Interviewer: The target is a UspA domain-containing protein from Mollusca: MARADASRVVALAIDESEHSDNAFHWYCDHIHKHGDYLLLIHIPESYDFTMASPAVVEQLLKELEERVDNLEKKYRDRLLNKRISGKFRTACGKPGEKIVSIAREEGATLIITGTRGLGKFRRTIMGSVSDYIVHHASVPVLVCRWKQKDDTKS

The starting nanobody, numbered sequentially along its chain, is: EVQLLESGGGLVQPGGSLRLSCAASGRTDTIILMAWFRQAPGKERELVSEIFFDGSTNYADSVKGRFTISRDNSKNTLYLQMNSLKPEDTAVYYCNAAALGGSPRRRYWGQGTLVTVSS

In silico complex, binder last:
């Protein structure tokens, strides 16, 4: 199904973290509607290329490209397994700004993001990216909190 | 898919200046770096300068202080300002971009623009 034929376009911010895994599965289990088109958005963190030799730069680029390709393959396989229509978009820049702008460009009506906790707090702490999205998106934003398996049973 | 088109090459006397341009089109928001390479007759292609999407730059030792790389993101155009040109700068200059994404292409090259420095 092409995006233009979808009844709803949902943007999901992803990276290699467990937060993104949780957000994807939560979308599939609780949010997904028949006819959804899932726009997967990944904005990689840049490396510091300052003062790097040409050989070091080439190795860093190769590593970055491989990580992005692996992430895309992972989610492409997930979309196929769940029979969800969608596509992967990547861009370079500030993650919050790019996620909001790509979601708008592609006509998303919902943005889903995970949290990036500090690890020392028991409460979910929004990272700077999620915070930016919540404050700057012009569509509803769903922030999927990461919970340890045993927190709700204690 | 990124397309790159160079311009600005030509014949110049030693000590002179040229400004090369490279217009990028297509999925330019996937570009992580842009670079200038050059290839002199009978030599291998070598990196001249590069600029990353965060604005940081690198230069080959042979051009440092004489060449300046810059990028106009609003025009998706890469520039190379070449000052104090020497005969050894004579080469075909190529624009290059590295891009992210699940495309089979991740490196893009222009056709090149010839720079000749001779008295």
């Amino acid at each position: 199904m092409a995006r233009a034929d979808a009844s709803r376009v949902v943007a999901l911010a992803i990276d290699e973290s467990e937060h993104s895994d949780n957000a994807f599965h939560w979308y599939c289990d609780h949010i997904h509607k028949h006819g959804d088109y899932l726009l997967l958005i990944h904005i990689p963190e840049s490396y510091d290329f300052t003062m790097a030799s040409p050989a070091v730069v080439e190795q860093l680029l190769k590593e970055l490209e491989e990580r992005v390709d692996n992430l895309e393959k992972k989610y492409r396989d997930r979309l196929l397994n769940k029979r969800i229509s969608g596509k992967f978009r990547t861009a370079c820049g500030k993650p919050g700004e790019k996620i909001v702008s790509i979601a708008r460009e592609e006509g998303a009506t919902l943005i889903i993001t995970g949290t990036r906790g500090l690890g020392k707090f028991r409460r979910t702490i929004m990272g700077s990216v999620s915070d930016y999205i919540v404050h700057h998106a012009s569509v509803p934003v769903l922030v999927c909190r990461w919970k340890q398996k045993d927190d709700t049973k204690s | 898919e990124v397309q790159l088109l160079e311009s600005g090459g030509g014949l110049v006397q030693p000590g002179g200046s040229l400004r090369l341009s490279c217009a990028a089109s297509g999925r330019t928001d996937t570009i992580i770096l842009m670079a200038w390479f050059r290839q002199a007759p009978g030599k291998e292609r070598e990196l001249v300068s590069e600029i990353f999407f965060d604005g940081s730059t690198n230069y080959a030792d042979s051009v440092k202080g004489r060449f300046t790389i810059s990028r106009d993101n609003s025009k998706n155009t890469l520039y190379l300002q070449m000052n104090s040109l020497k005969p050894e700068d004579t080469a075909v200059y190529y624009c290059n971009a590295a891009a992210l994404g699940g495309s089979p292409r991740r490196r893009y090259w222009g056709q090149g623009t010839l720079v000749t420095v001779s008295s």

All structures and binding outcomes here come from computer prediction rather than laboratory measurement.

The first mutant is R107N, in the binder's CDR3, where the arginine forms salt bridges with target E58 and E65. What happens?

Designer: Predicted binding is far weaker, and the nanobody has no reliable placement on the target. Asparagine is shorter and neutral, so it probably cannot replace arginine between those helix glutamates.

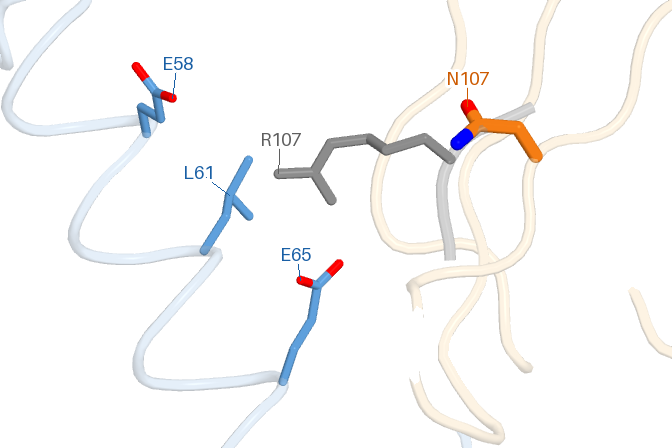
R107N near target E58, L61 and E65, with the old side chain gray, the new one orange and target residues blue. The close-ups each come from a single predicted structure, whose polar contacts are dashed; some don't hold up in repeat predictions, and the text doesn't count them.

Interviewer: Back on the starting design, what about D29E with G102S? In CDR1, D29 pairs with target R89, rests against A91 and hydrogen-bonds to C92, backbone to backbone. In CDR3, the G102 backbone bonds to target E72.

Designer: This mutant is predicted to bind better and becomes the best design so far. E29 preserves the aspartate's contacts, S102 only grazes E72, and binder I32 leaves target C92. That doesn't explain the gain, and neither substitution can be credited alone.

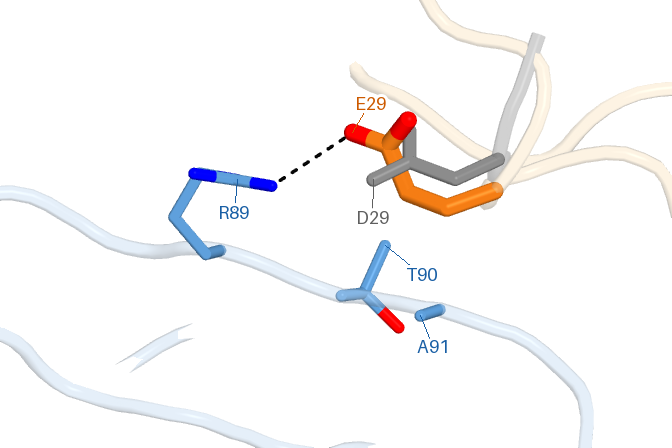
D29E beside target R89, T90 and A91.

Interviewer: On that background come T30G in CDR1 and S56F in CDR2. T30 lies against target T90, while S56 just brushes target F49 and T50.

Designer: Predicted binding is weaker. F56 settles against F49 and T50, but G30 hardly meets the target, and binder L33 loses target L61. A looser CDR1 may outweigh the added aromatic contact, though either substitution could be responsible.

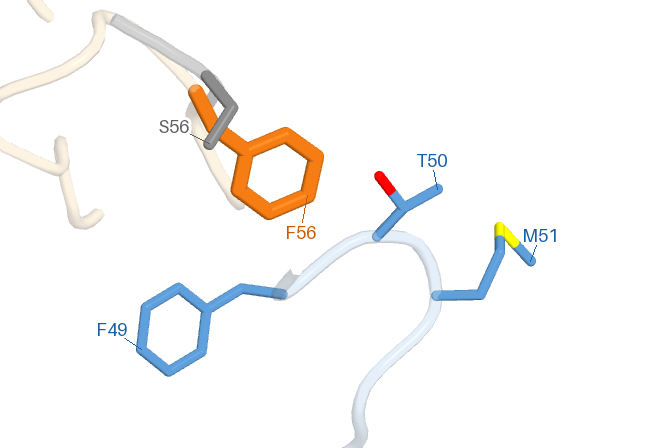
S56F with target F49, T50 and M51.

Interviewer: And F53W? This CDR2 phenylalanine sits against target S46 and C92.

Designer: Predicted binding is essentially unchanged, so F53 stays. Tryptophan keeps those contacts and also reaches target L64. There seems to be room for a larger ring, but little reward.

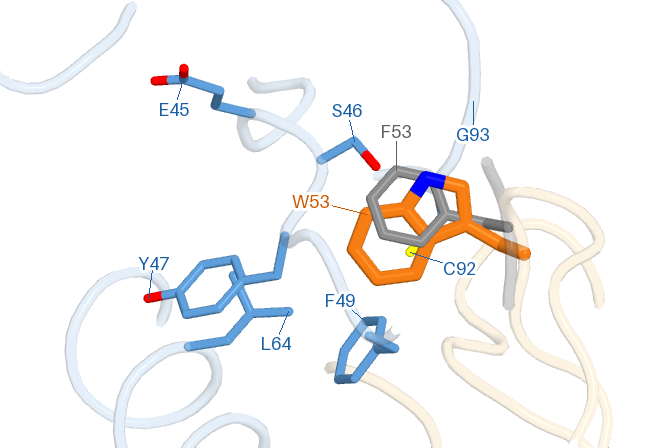
F53W among target residues including S46, L64 and C92.

Interviewer: In CDR3, R106 leans on target E65 and forms a salt bridge with D69. How does R106N fare?

Designer: It is predicted to bind worse. Asparagine hydrogen-bonds to E65 but no longer engages D69, and losing that hold on the helix may be the cost.

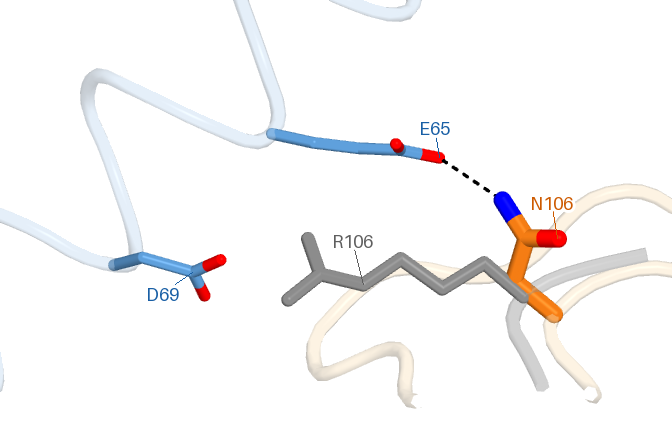
R106N near target E65 and D69.

Interviewer: What about D54L, where the CDR2 aspartate only skims target S46 and Y47?

Designer: The result is weaker predicted binding. Leucine nestles against S46 and binder I32 gains contacts, while binder F52 loses target V57. This loop edge may suit a polar residue, but the contacts give no clear answer.

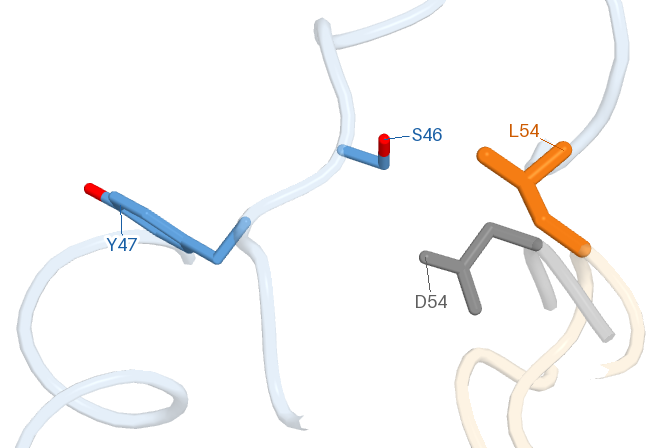
D54L beside target S46 and Y47.

Interviewer: R27W and L33M come together in CDR1. R27 is near the target's similarly charged R89, and L33 touches target L61.

Designer: The pair is predicted to bind far worse, with no dependable bound arrangement. Removing a possible repulsion is evidently not enough. Tryptophan's bulk or methionine's different shape might disturb the loop, but their effects can't be separated.

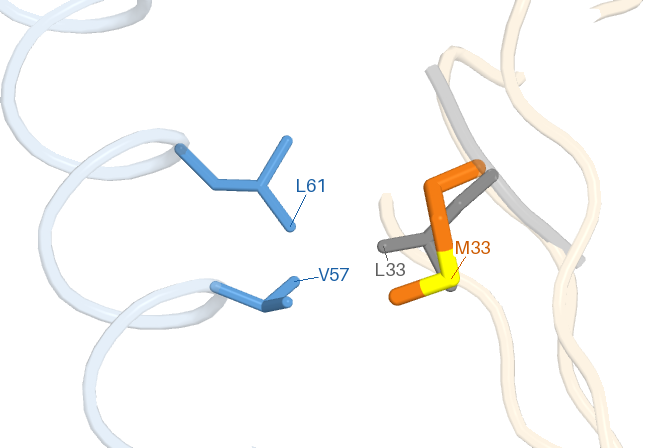
L33M near target V57 and L61.

Interviewer: R107T returns to the binder arginine that bridges target E58 and E65. What does threonine do?

Designer: Predicted binding is much weaker. T107 makes no lasting contact, and binder R105 picking up E58 doesn't compensate. Together with the asparagine mutant, this suggests the site needs a long, positive side chain.

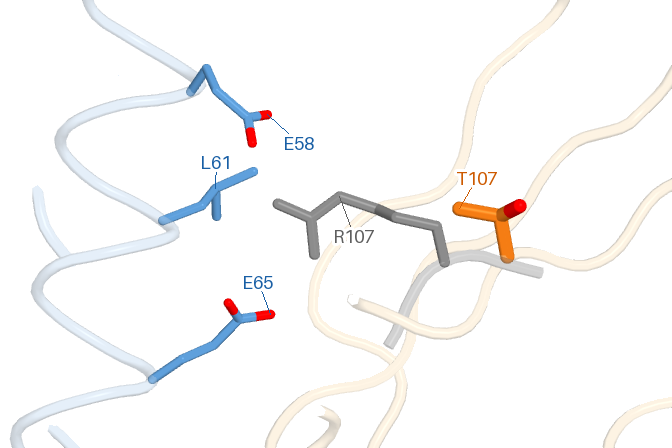
R107T with target E58, L61 and E65.

Interviewer: And R106Q, replacing the binder's contact with target E65 and its salt bridge to D69?

Designer: Glutamine is predicted to bind worse than arginine. Although longer than asparagine, it holds neither residue consistently. A flexible amide seems a poor way to engage both.

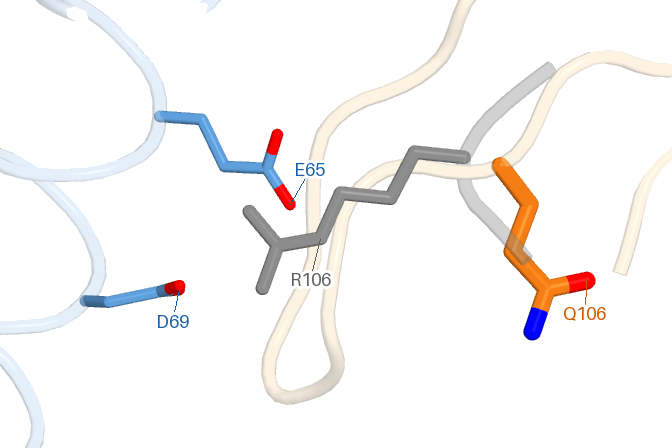
R106Q alongside target E65 and D69.

Interviewer: G101L changes a CDR3 glycine that scarcely reaches target D69. What follows?

Designer: Predicted binding weakens. Leucine gains no real contact, and its binder neighbor L100 loses target P44. Glycine may permit a loop shape that positions L100.

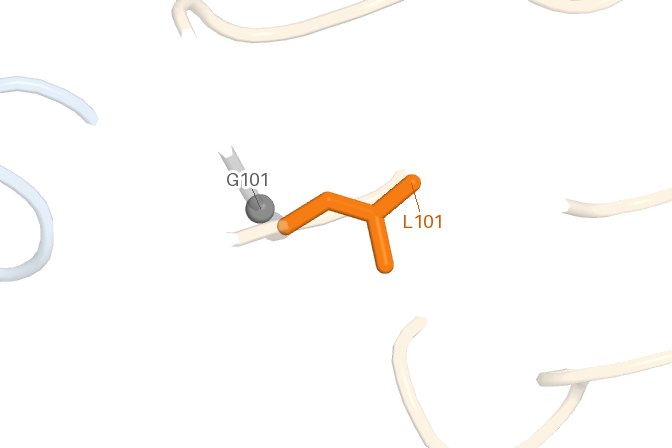
G101L, with no target residue close enough to be drawn.

Interviewer: What of E29M? The binder glutamate has the salt bridge to target R89, the contact with A91 and the backbone bond to C92.

Designer: This mutant is predicted to bind much worse, and its position on the target becomes uncertain. Methionine has similar length but no charge. Since aspartate and glutamate both pair with R89, the negative charge probably anchors CDR1.

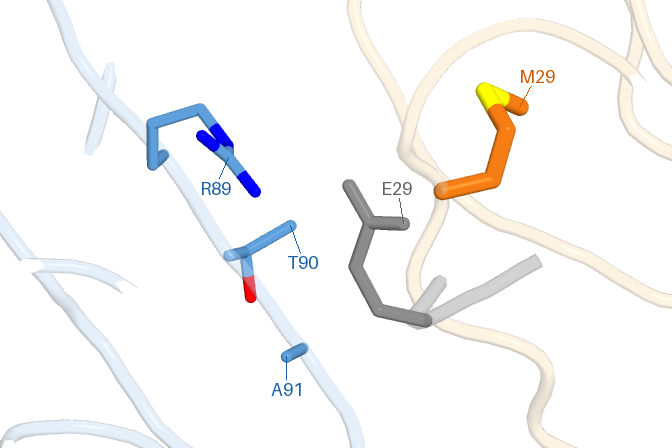
E29M laid onto the earlier design's pose, near target R89, T90 and A91.

Interviewer: F52T replaces a CDR2 ring that rests on target F49 and V57. How does that go?

Designer: Predicted binding is far stronger, making this the best design so far. Threonine keeps F49 and gives up V57. Meanwhile binder F53 reaches F49, I32 regains target C92, and framework L47 meets target P54. The smaller side chain probably lets the surrounding surface seat more closely.

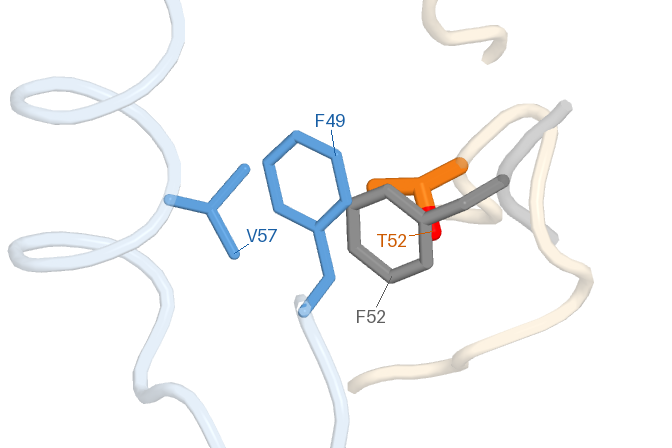
F52T with target F49 and V57.

Interviewer: With T52 in place, what about R27V? Binder R27 lies near the positive target residues K87 and R89, and forms a salt bridge with E105.

Designer: It is predicted to bind far worse. Valine finds no stable partner, and binder E29 loses its hold on R89, A91 and C92, although T30 moves against the latter pair. The E105 bridge may keep CDR1 aligned despite the nearby positive charges.

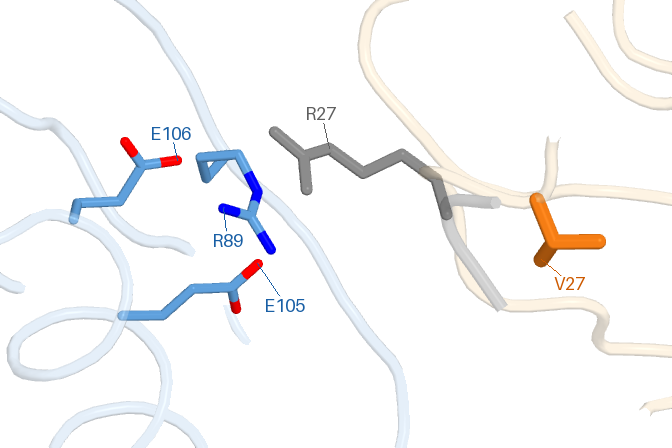
R27V near target R89, E105 and E106.

Interviewer: I31K and L33I both alter CDR1. I31 lightly touches target C92, and L33 sits on target L61.

Designer: Together they make predicted binding far weaker, leaving no trustworthy pose. A new charge or a branch nearer the backbone could distort the loop, but neither substitution is tested alone.

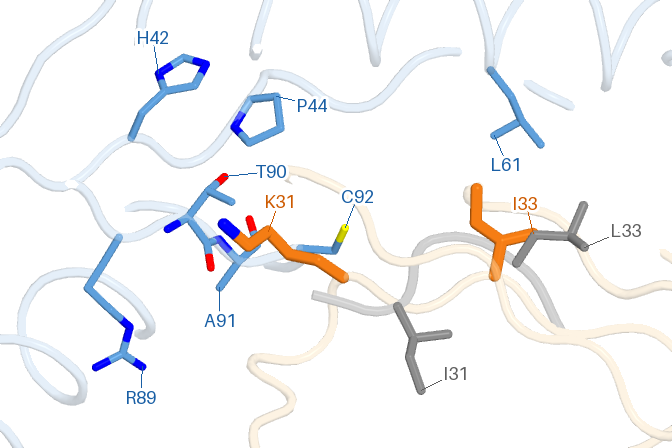
I31K and L33I laid onto the earlier design's pose, near target residues including L61 and C92.

Interviewer: And R106H, at the binder arginine that touches target E65 and pairs with D69?

Designer: Histidine is predicted to bind better, so this is now the best design so far. It lies against E65 and hydrogen-bonds to D69, while binder I32 gains target F49 and L100 loses P44. Unlike the amides, it engages both acidic residues, which seems to matter more than a full positive charge.

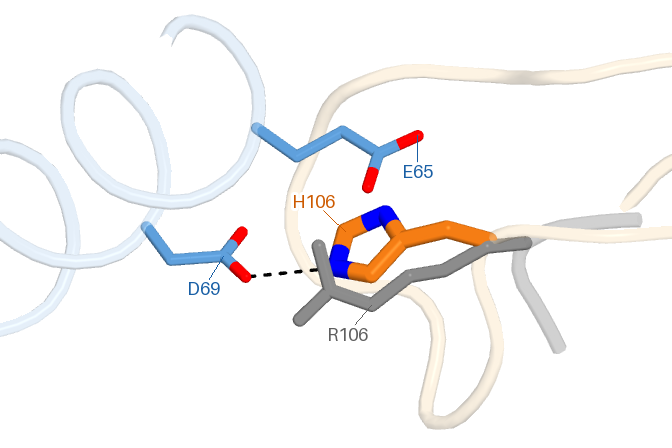
R106H beside target E65 and D69.

Interviewer: Which design is best overall?

Designer: The one carrying D29E, F52T, G102S and R106H. It is predicted to bind far better than the start, with a confidently modelled interface. Its sequence is: EVQLLESGGGLVQPGGSLRLSCAASGRTETIILMAWFRQAPGKERELVSEITFDGSTNYADSVKGRFTISRDNSKNTLYLQMNSLKPEDTAVYYCNAAALGSSPRHRYWGQGTLVTVSS

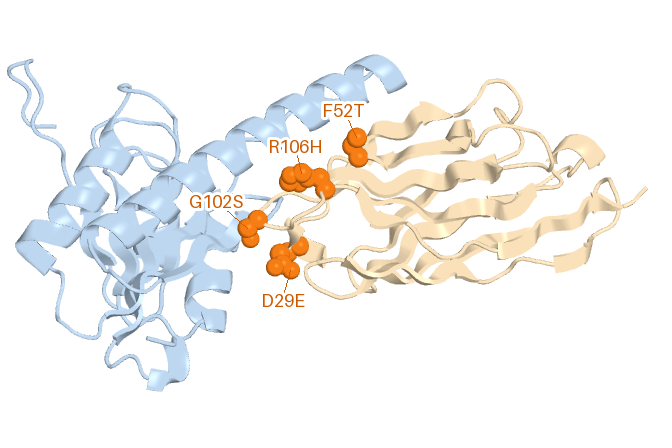
The final complex, with the target pale blue, the binder pale orange and side chains differing from the start as orange spheres.

Interviewer: What does this target want from a binder?

Designer: The predictions favor charged anchors around a hydrophobic center. Binder position 107 wants arginine for target E58 and E65, position 29 an acid for R89, and position 27 arginine for E105. At 106, histidine suits E65 and D69 best of those tried.

Between the anchors, binder I32, L33 and L100 cover the helix around target L61 and L64, and position 53 accepts either aromatic tried. Against target F49, position 52 favors small threonine over phenylalanine.

The predictions argue against neutralizing the anchors, placing amides at 106, or putting leucine at 54 or 101. Extra hydrophobic bulk alone brings no predicted gain.